Scientist: The target is human RNA-binding protein 39: MIDNLTPEERDARTVFCMQLAARIRPRDLEEFFSTVGKVRDVRMISDRNSRRSKGIAYVEFVDVSSVPLAIGLTGQRVLGVPIIVQASQAEKNRAAA

The starting design is a 68-residue minibinder: SDEEEEEEVRRFVRRVVEEAREYFGVERAEEEVKRLYRNLKKRSAFLGYSPEFLKRFKKIAKELLEEQ

Computed backbone of the complex, before any changes:
Amino acid sequence: MIDNLTPEERDARTVFCMQLAARIRPRDLEEFFSTVGKVRDVRMISDRNSRRSKGIAYVEFVDVSSVPLAIGLTGQRVLGVPIIVQASQAEKNRAAA
Amino acid sequence: SDEEEEEEVRRFVRRVVEEAREYFGVERAEEEVKRLYRNLKKRSAFLGYSPEFLKRFKKIAKELLEEQ
Repeated sequence: MIDNLTPEERDARTVFCMQLAARIRPRDLEEFFSTVGKVRDVRMISDRNSRRSKGIAYVEFVDVSSVPLAIGLTGQRVLGVPIIVQASQAEKNRAAA
Repeated sequence: SDEEEEEEVRRFVRRVVEEAREYFGVERAEEEVKRLYRNLKKRSAFLGYSPEFLKRFKKIAKELLEEQ
């Protein structure tokens, strides 16, 4: 039986990435974020009307403990562009700690 | 320049240490930062981290974790 996580539990394991390089691929994000934990899913966001990448993605980890370290990767370069990383529930997670 | 690169690495390590301390607590943060270092080194060719970058990361992490 595969994980049957609630949306809240999935959000707790998910980071929001911004300022992504135009040519970025899901593999680039998976490799980069594997430094802080096992990646379960990468969801690239594109604007269908503009045909341009919005420069954003969601990265879901297997373990919630990967999220704080992933936030710490903010400012590191992926394909030459510094990435911005935020937890989707960063303040909620920090308040609960 | 070397000074600019060291400052960039220091900012990175400081952010990592701060996030680790906030979530894992002071004692566990050291273990998590060391684990991150090993993973960066393991993937360094793909991620483009030079041996000099990794040396600076390790040195600065030790300094910042000892400051408490």

How does it sit?

Colleague: Its first helix lies along the target's Ser65 to Gln76 stretch, and its second covers target Glu31, Phe32, Ser34 and Thr35. Binder Tyr49 hydrogen-bonds to target Gln76 from a loop. These structures are models, so every effect on binding is a prediction too.

Scientist: With that as the baseline, what does the binder swap F12L do?

Colleague: Phe12 rests against target Leu73 and Gln76. The swap is predicted to diminish binding. The variant has no reliable placement, but leucine may cover that patch less well than a flat ring.

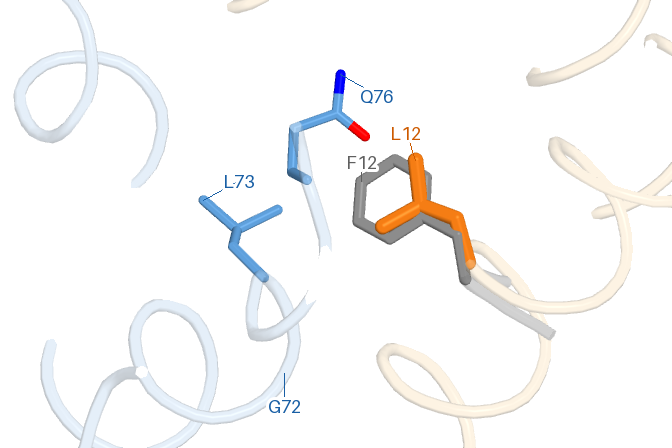
F12L near target Gly72, Leu73 and Gln76, with the old side chain gray, the new one orange and target residues blue. Dashes in these pictures mark polar contacts in a single prediction; the text counts only contacts that most of the models share.

Scientist: And Y23F?

Colleague: Tyr23 touches target Ser65 and Pro68. This variant is a poorer predicted binder. Phenylalanine keeps both contacts, so they don't explain why the hydroxyl helps.

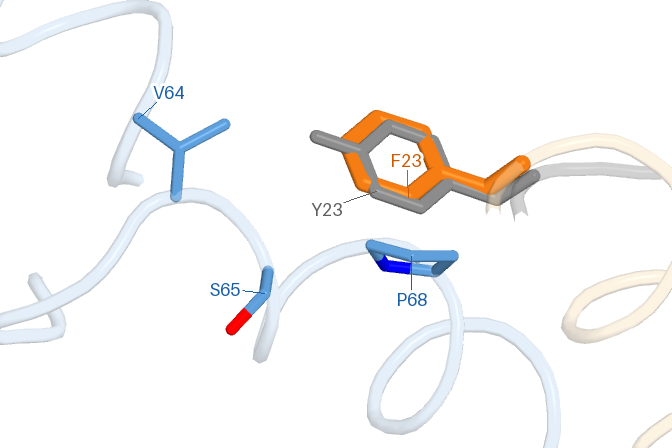
Y23F beside target Val64, Ser65 and Pro68.

Scientist: What about F12H?

Colleague: This replaces the ring on target Leu73 and Gln76, and the variant is predicted to bind far more weakly. Its position is uncertain. Histidine is aromatic but smaller and more polar, probably a poor partner for leucine.

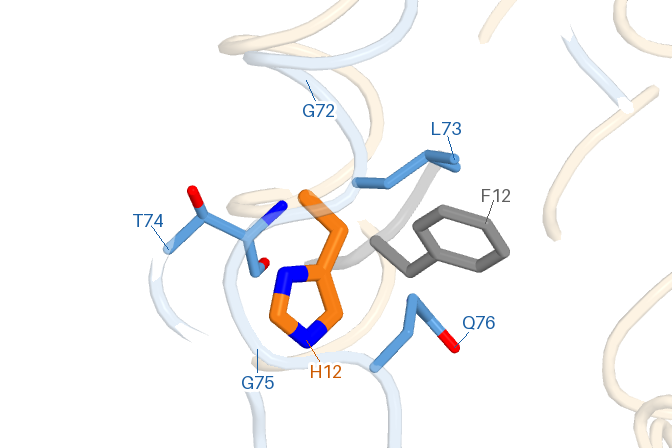
F12H with target Gly72 through Gln76.

Scientist: Suppose L36H, L47N and F53Y come together?

Colleague: Leu36 meets target Thr35, Leu47 meets target Glu31 and Phe32, and Phe53, in the third helix, grazes target Gln76. The combination is predicted to diminish binding greatly. No clear arrangement emerges. Making two interface leucines polar may be costly, though no swap is isolated.

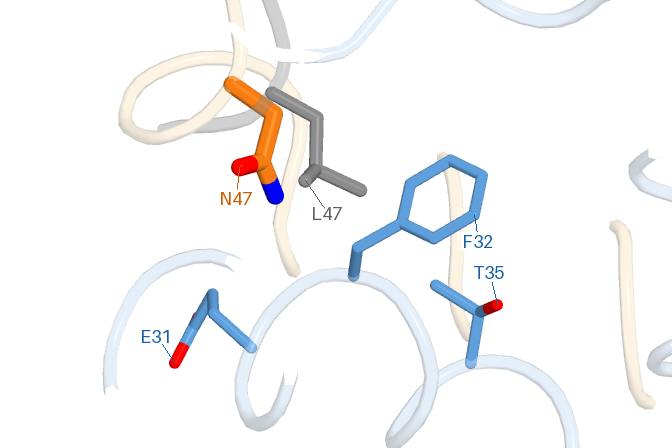
L47N near target Glu31, Phe32 and Thr35, overlaid on the baseline pose.

Scientist: How about V16A, F24V and F53L?

Colleague: Val16 sits on target Gly72, Phe24 on target Ser65 and Leu69, and Phe53 just reaches target Gln76. The result is a much poorer predicted binder, without a dependable pose. All three side chains shrink, which could leave gaps.

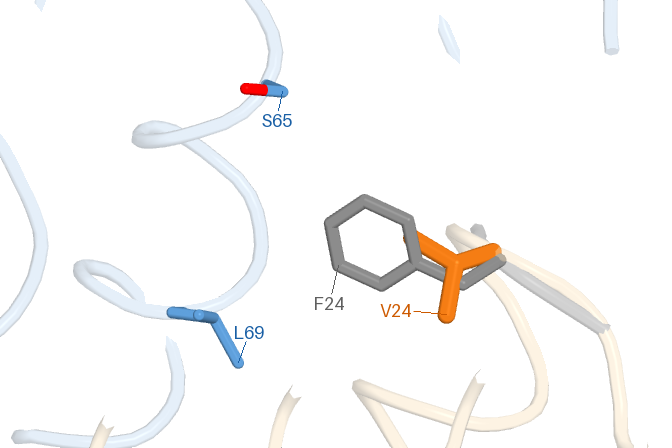
F24V near target Ser65 and Leu69, overlaid on the baseline pose.

Scientist: What happens with R43N?

Colleague: Arg43, in the second helix, forms a salt bridge with target Glu31 and leans on target Ser34. The variant is predicted to bind much more weakly. Its contacts are unresolved, but asparagine presumably lacks the reach and charge that suit this acidic spot.

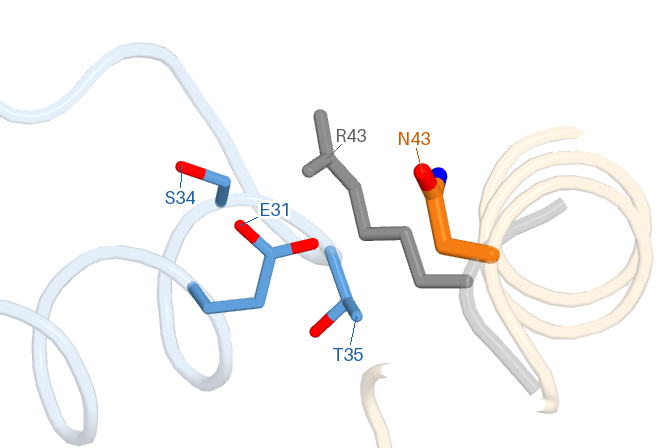
R43N near target Glu31, Ser34 and Thr35, overlaid on the baseline pose.

Scientist: And F12N, L36V and R43Q together?

Colleague: The old residues touch the target at Leu73 and Gln76, at Thr35, and at Glu31 and Ser34, respectively. These swaps are predicted to diminish binding sharply, and the pose is uncertain. Losing the ring, some bulk or the charge could each contribute.

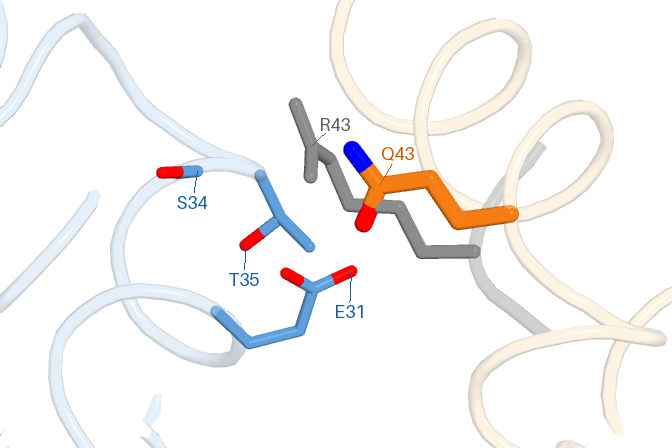
R43Q near target Glu31, Ser34 and Thr35, overlaid on the baseline pose.

Scientist: What does R15S do?

Colleague: Arg15 lies across target Gly72 and Thr74, hydrogen-bonding to the latter's backbone. Serine makes a far poorer predicted binder with no settled placement. It is probably too short to span that surface.

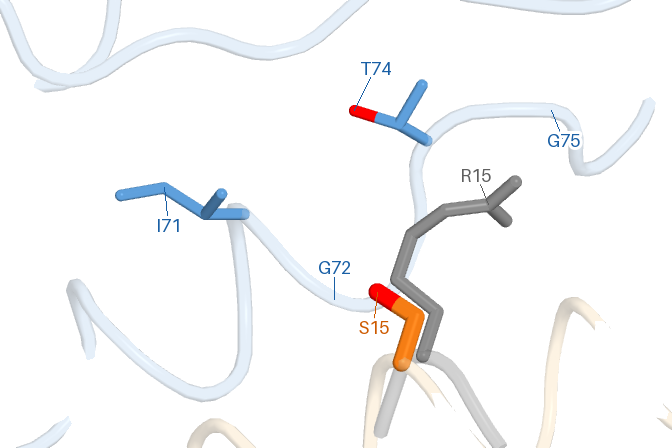
R15S beside target Ile71, Gly72, Thr74 and Gly75.

Scientist: What of A20E, L40A and F46M?

Colleague: Ala20 brushes target Leu69, Leu40 contacts target Thr35, and Phe46 rests on target Glu31. The variant is predicted to bind far more weakly and cannot be placed reliably. A charge in tight quarters and a shortened leucine are plausible causes, but the effects are entangled.

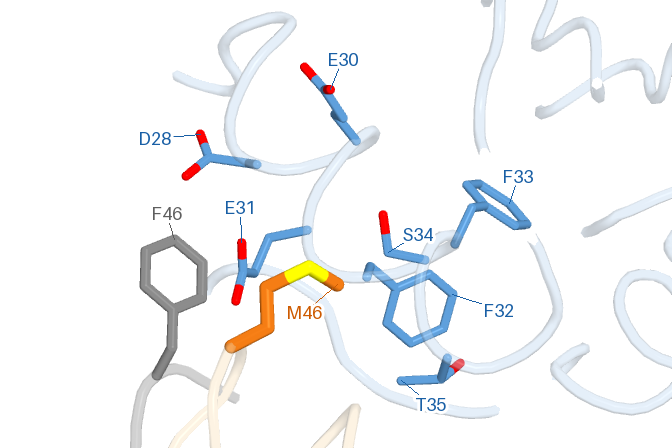
F46M near target Asp28 and Glu30 through Thr35, overlaid on the baseline pose.

Scientist: And E19A, E32D and L47D?

Colleague: Binder Glu19 touches target Ile71, binder Glu32 skims target Leu69, and Leu47 covers target Glu31 and Phe32. Together the swaps are predicted to diminish binding greatly. The geometry is unclear, though the new Asp47 might repel target Glu31.

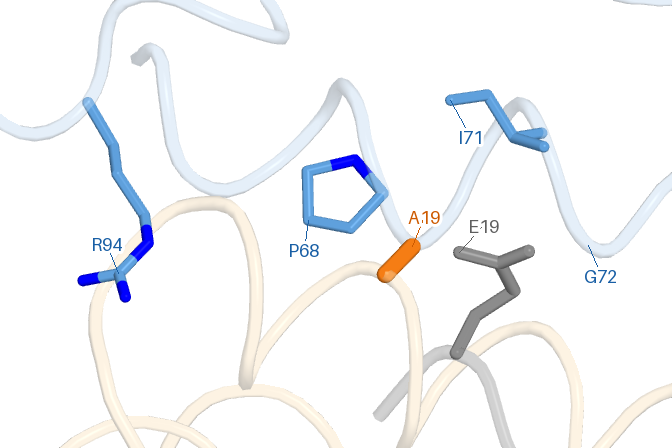
E19A with target Pro68, Ile71, Gly72 and Arg94.

Scientist: How about R15K, R43K and F46N?

Colleague: Arg15 bonds to the target's Thr74 backbone, while Arg43 pairs with target Glu31 and Phe46 lies against it. This variant is a better predicted binder and becomes the baseline. Lys15 touches target Ile71 and Gly72 without the backbone bond. Lys43 trades the salt bridge for a hydrogen bond to target Ser34, and Asn46 both touches and hydrogen-bonds to target Glu31. The new bonds may outweigh the lost ones, but this variant alone cannot divide the credit.

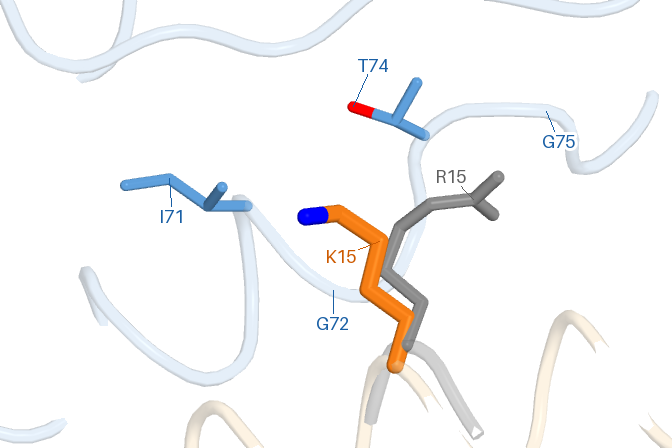
R15K beside target Ile71, Gly72, Thr74 and Gly75.

Scientist: From there, what does N46F do?

Colleague: It replaces the asparagine bonded to target Glu31 with the original residue, and is predicted to diminish binding. Phenylalanine still touches the glutamate but cannot hydrogen-bond to it. That isolates a benefit from Asn46, probably because its amide suits a carboxylate.

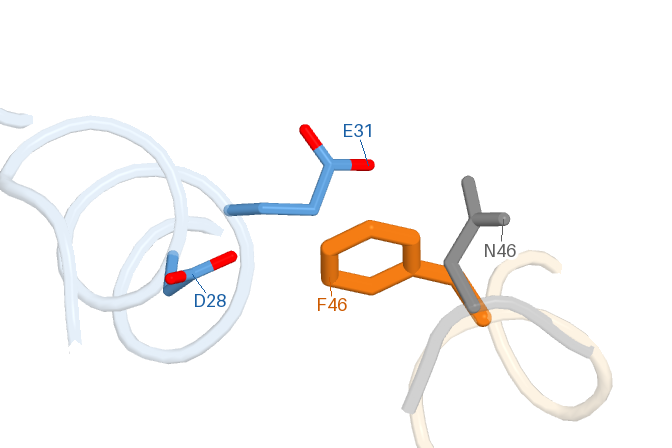
N46F beside target Asp28 and Glu31.

Scientist: What about F12V, R35L and K43E?

Colleague: Phe12 covers target Leu73 and Gln76, binder Arg35 grazes target Thr35, and Lys43 bonds to target Ser34. This is a much poorer predicted binder, with no trustworthy pose. Ring loss and a negative charge near target Glu31 are among the possible causes.

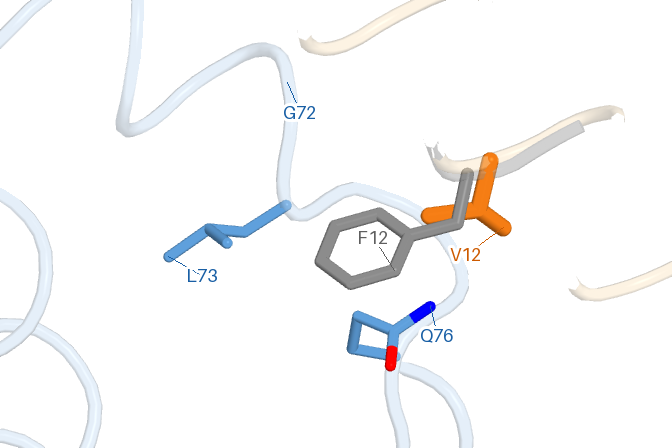
F12V near target Gly72, Leu73 and Gln76, overlaid on the baseline pose.

Scientist: And F12Y, E32D and N39K?

Colleague: Phe12 occupies that same patch, binder Glu32 skims target Leu69, and Asn39 touches target Thr35 and hydrogen-bonds to its backbone. The variant is predicted to bind much more weakly, and its placement is unresolved. Lysine may not reproduce the backbone bond, or tyrosine's hydroxyl may fit badly.

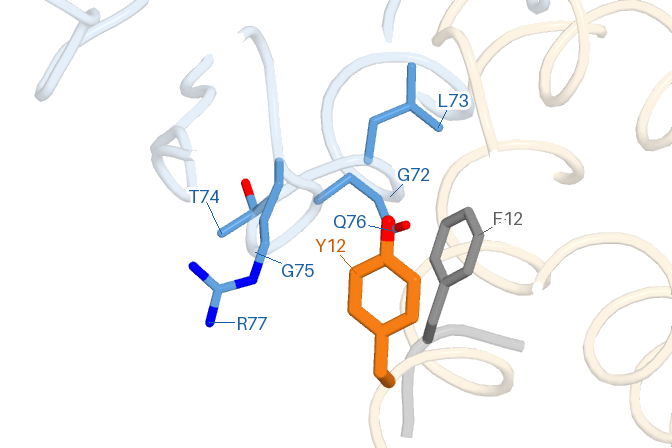
F12Y near target Gly72 through Arg77, overlaid on the baseline pose.

Scientist: What happens with K43L?

Colleague: Lys43 donates a hydrogen bond to target Ser34. Leucine is predicted to diminish binding sharply, leaving no clear pose. Since asparagine, glutamine and glutamate here also appear in poorer predicted binders, the position seems to favor length with positive charge.

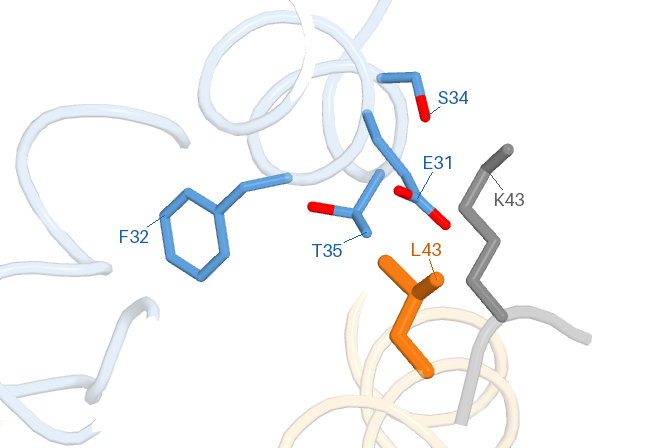
K43L with target Glu31, Phe32, Ser34 and Thr35.

Scientist: And R35L by itself?

Colleague: Binder Arg35 makes only glancing contact with target Thr35. The variant is a far poorer predicted binder and lacks a reliable placement. So slight a contact doesn't explain that; charge or the binder's own fold might.

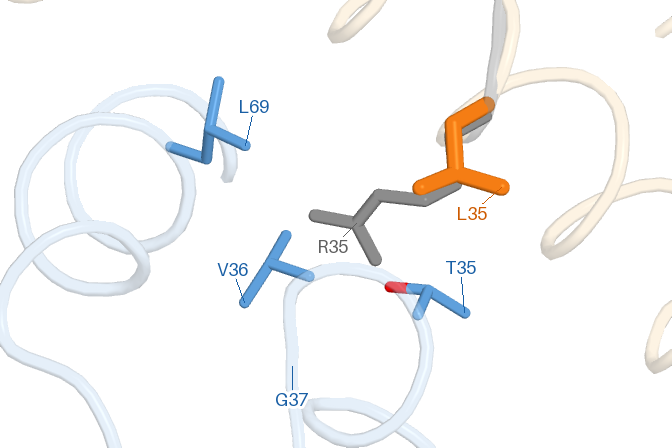
R35L with target Thr35, Val36, Gly37 and Leu69.

Scientist: What does E19Q do?

Colleague: In this baseline, Glu19 lies against target Pro68 and Ile71. The swap is predicted to boost binding and is carried forward. Gln19 keeps both contacts and adds a hydrogen bond to the target's Pro68 backbone. The likely reason is that an amide can donate to a backbone carbonyl, which a carboxylate cannot.

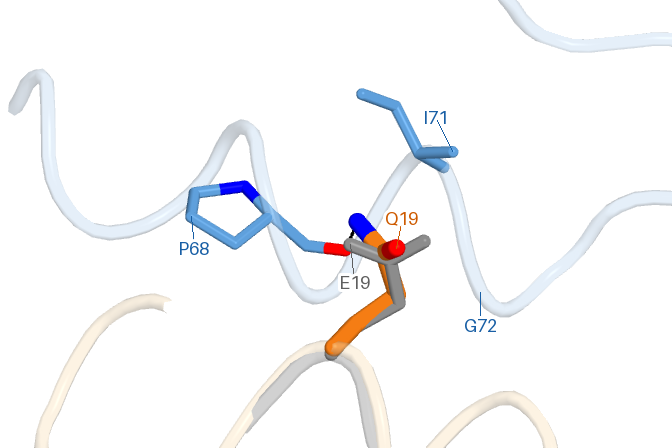
E19Q beside target Pro68, Ile71 and Gly72.

Scientist: How about F12L, Y23F and K55R?

Colleague: Phe12 meets target Leu73 and Gln76, Tyr23 meets target Ser65 and Pro68, and Lys55 has no lasting target contact. The variant is predicted to bind far more weakly. Leu12 and Phe23 keep those partners, Phe23 adds target Val64, binder Phe53 settles against target Gln76, and Arg55 stays uninvolved. However, binder Gln19 loses its backbone bond. That may contribute, and F12L and Y23F were each unfavorable alone, so extra contacts need not mean a better fit.

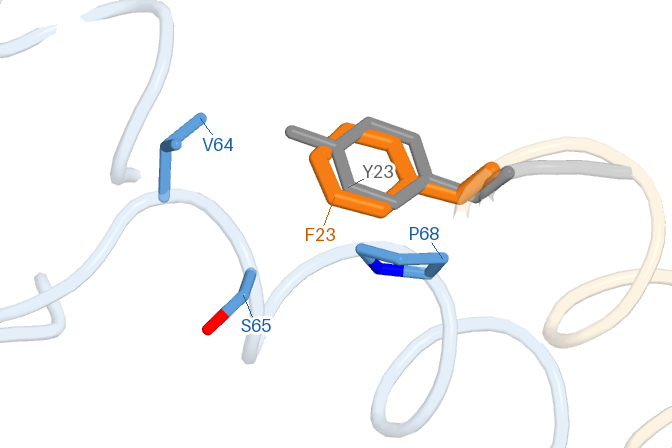
Y23F beside target Val64, Ser65 and Pro68.

Scientist: Which design is best overall?

Colleague: The one carrying R15K, E19Q, R43K and F46N. It is predicted to bind far more tightly than the start, with a confidently modeled interface: SDEEEEEEVRRFVRKVVEQAREYFGVERAEEEVKRLYRNLKKKSANLGYSPEFLKRFKKIAKELLEEQ

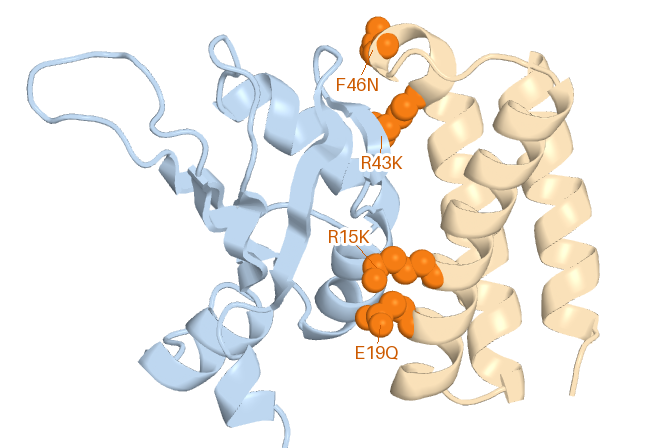
The final complex, with the target pale blue, the binder pale orange and side chains that differ from the start as orange spheres.

Scientist: So what does this target want from a binder?

Colleague: On the binder's first helix, the predictions favor Phe12 against target Leu73 and Gln76, a long side chain such as Lys15 over target Gly72, Gln19 donating to the target's Pro68 backbone, and Tyr23 by target Ser65 and Pro68. On the second, they favor a long, positive residue at 43 near target Ser34, the Asn46 amide at target Glu31, and keeping Arg35.

The best design also keeps nonpolar Val16, Phe24, Leu36, Leu40 and Leu47, and hydrogen bonds from Asn39 and Tyr49. Evidence there is thinner, because Tyr49 is never swapped and the others change only in groups. The predictions disfavor smaller or more polar residues at 12, serine at 15, losing the hydroxyl at 23, leucine at 35, and neutral or acidic residues at 43. Shrinking the nonpolar contacts or making them polar also looks risky.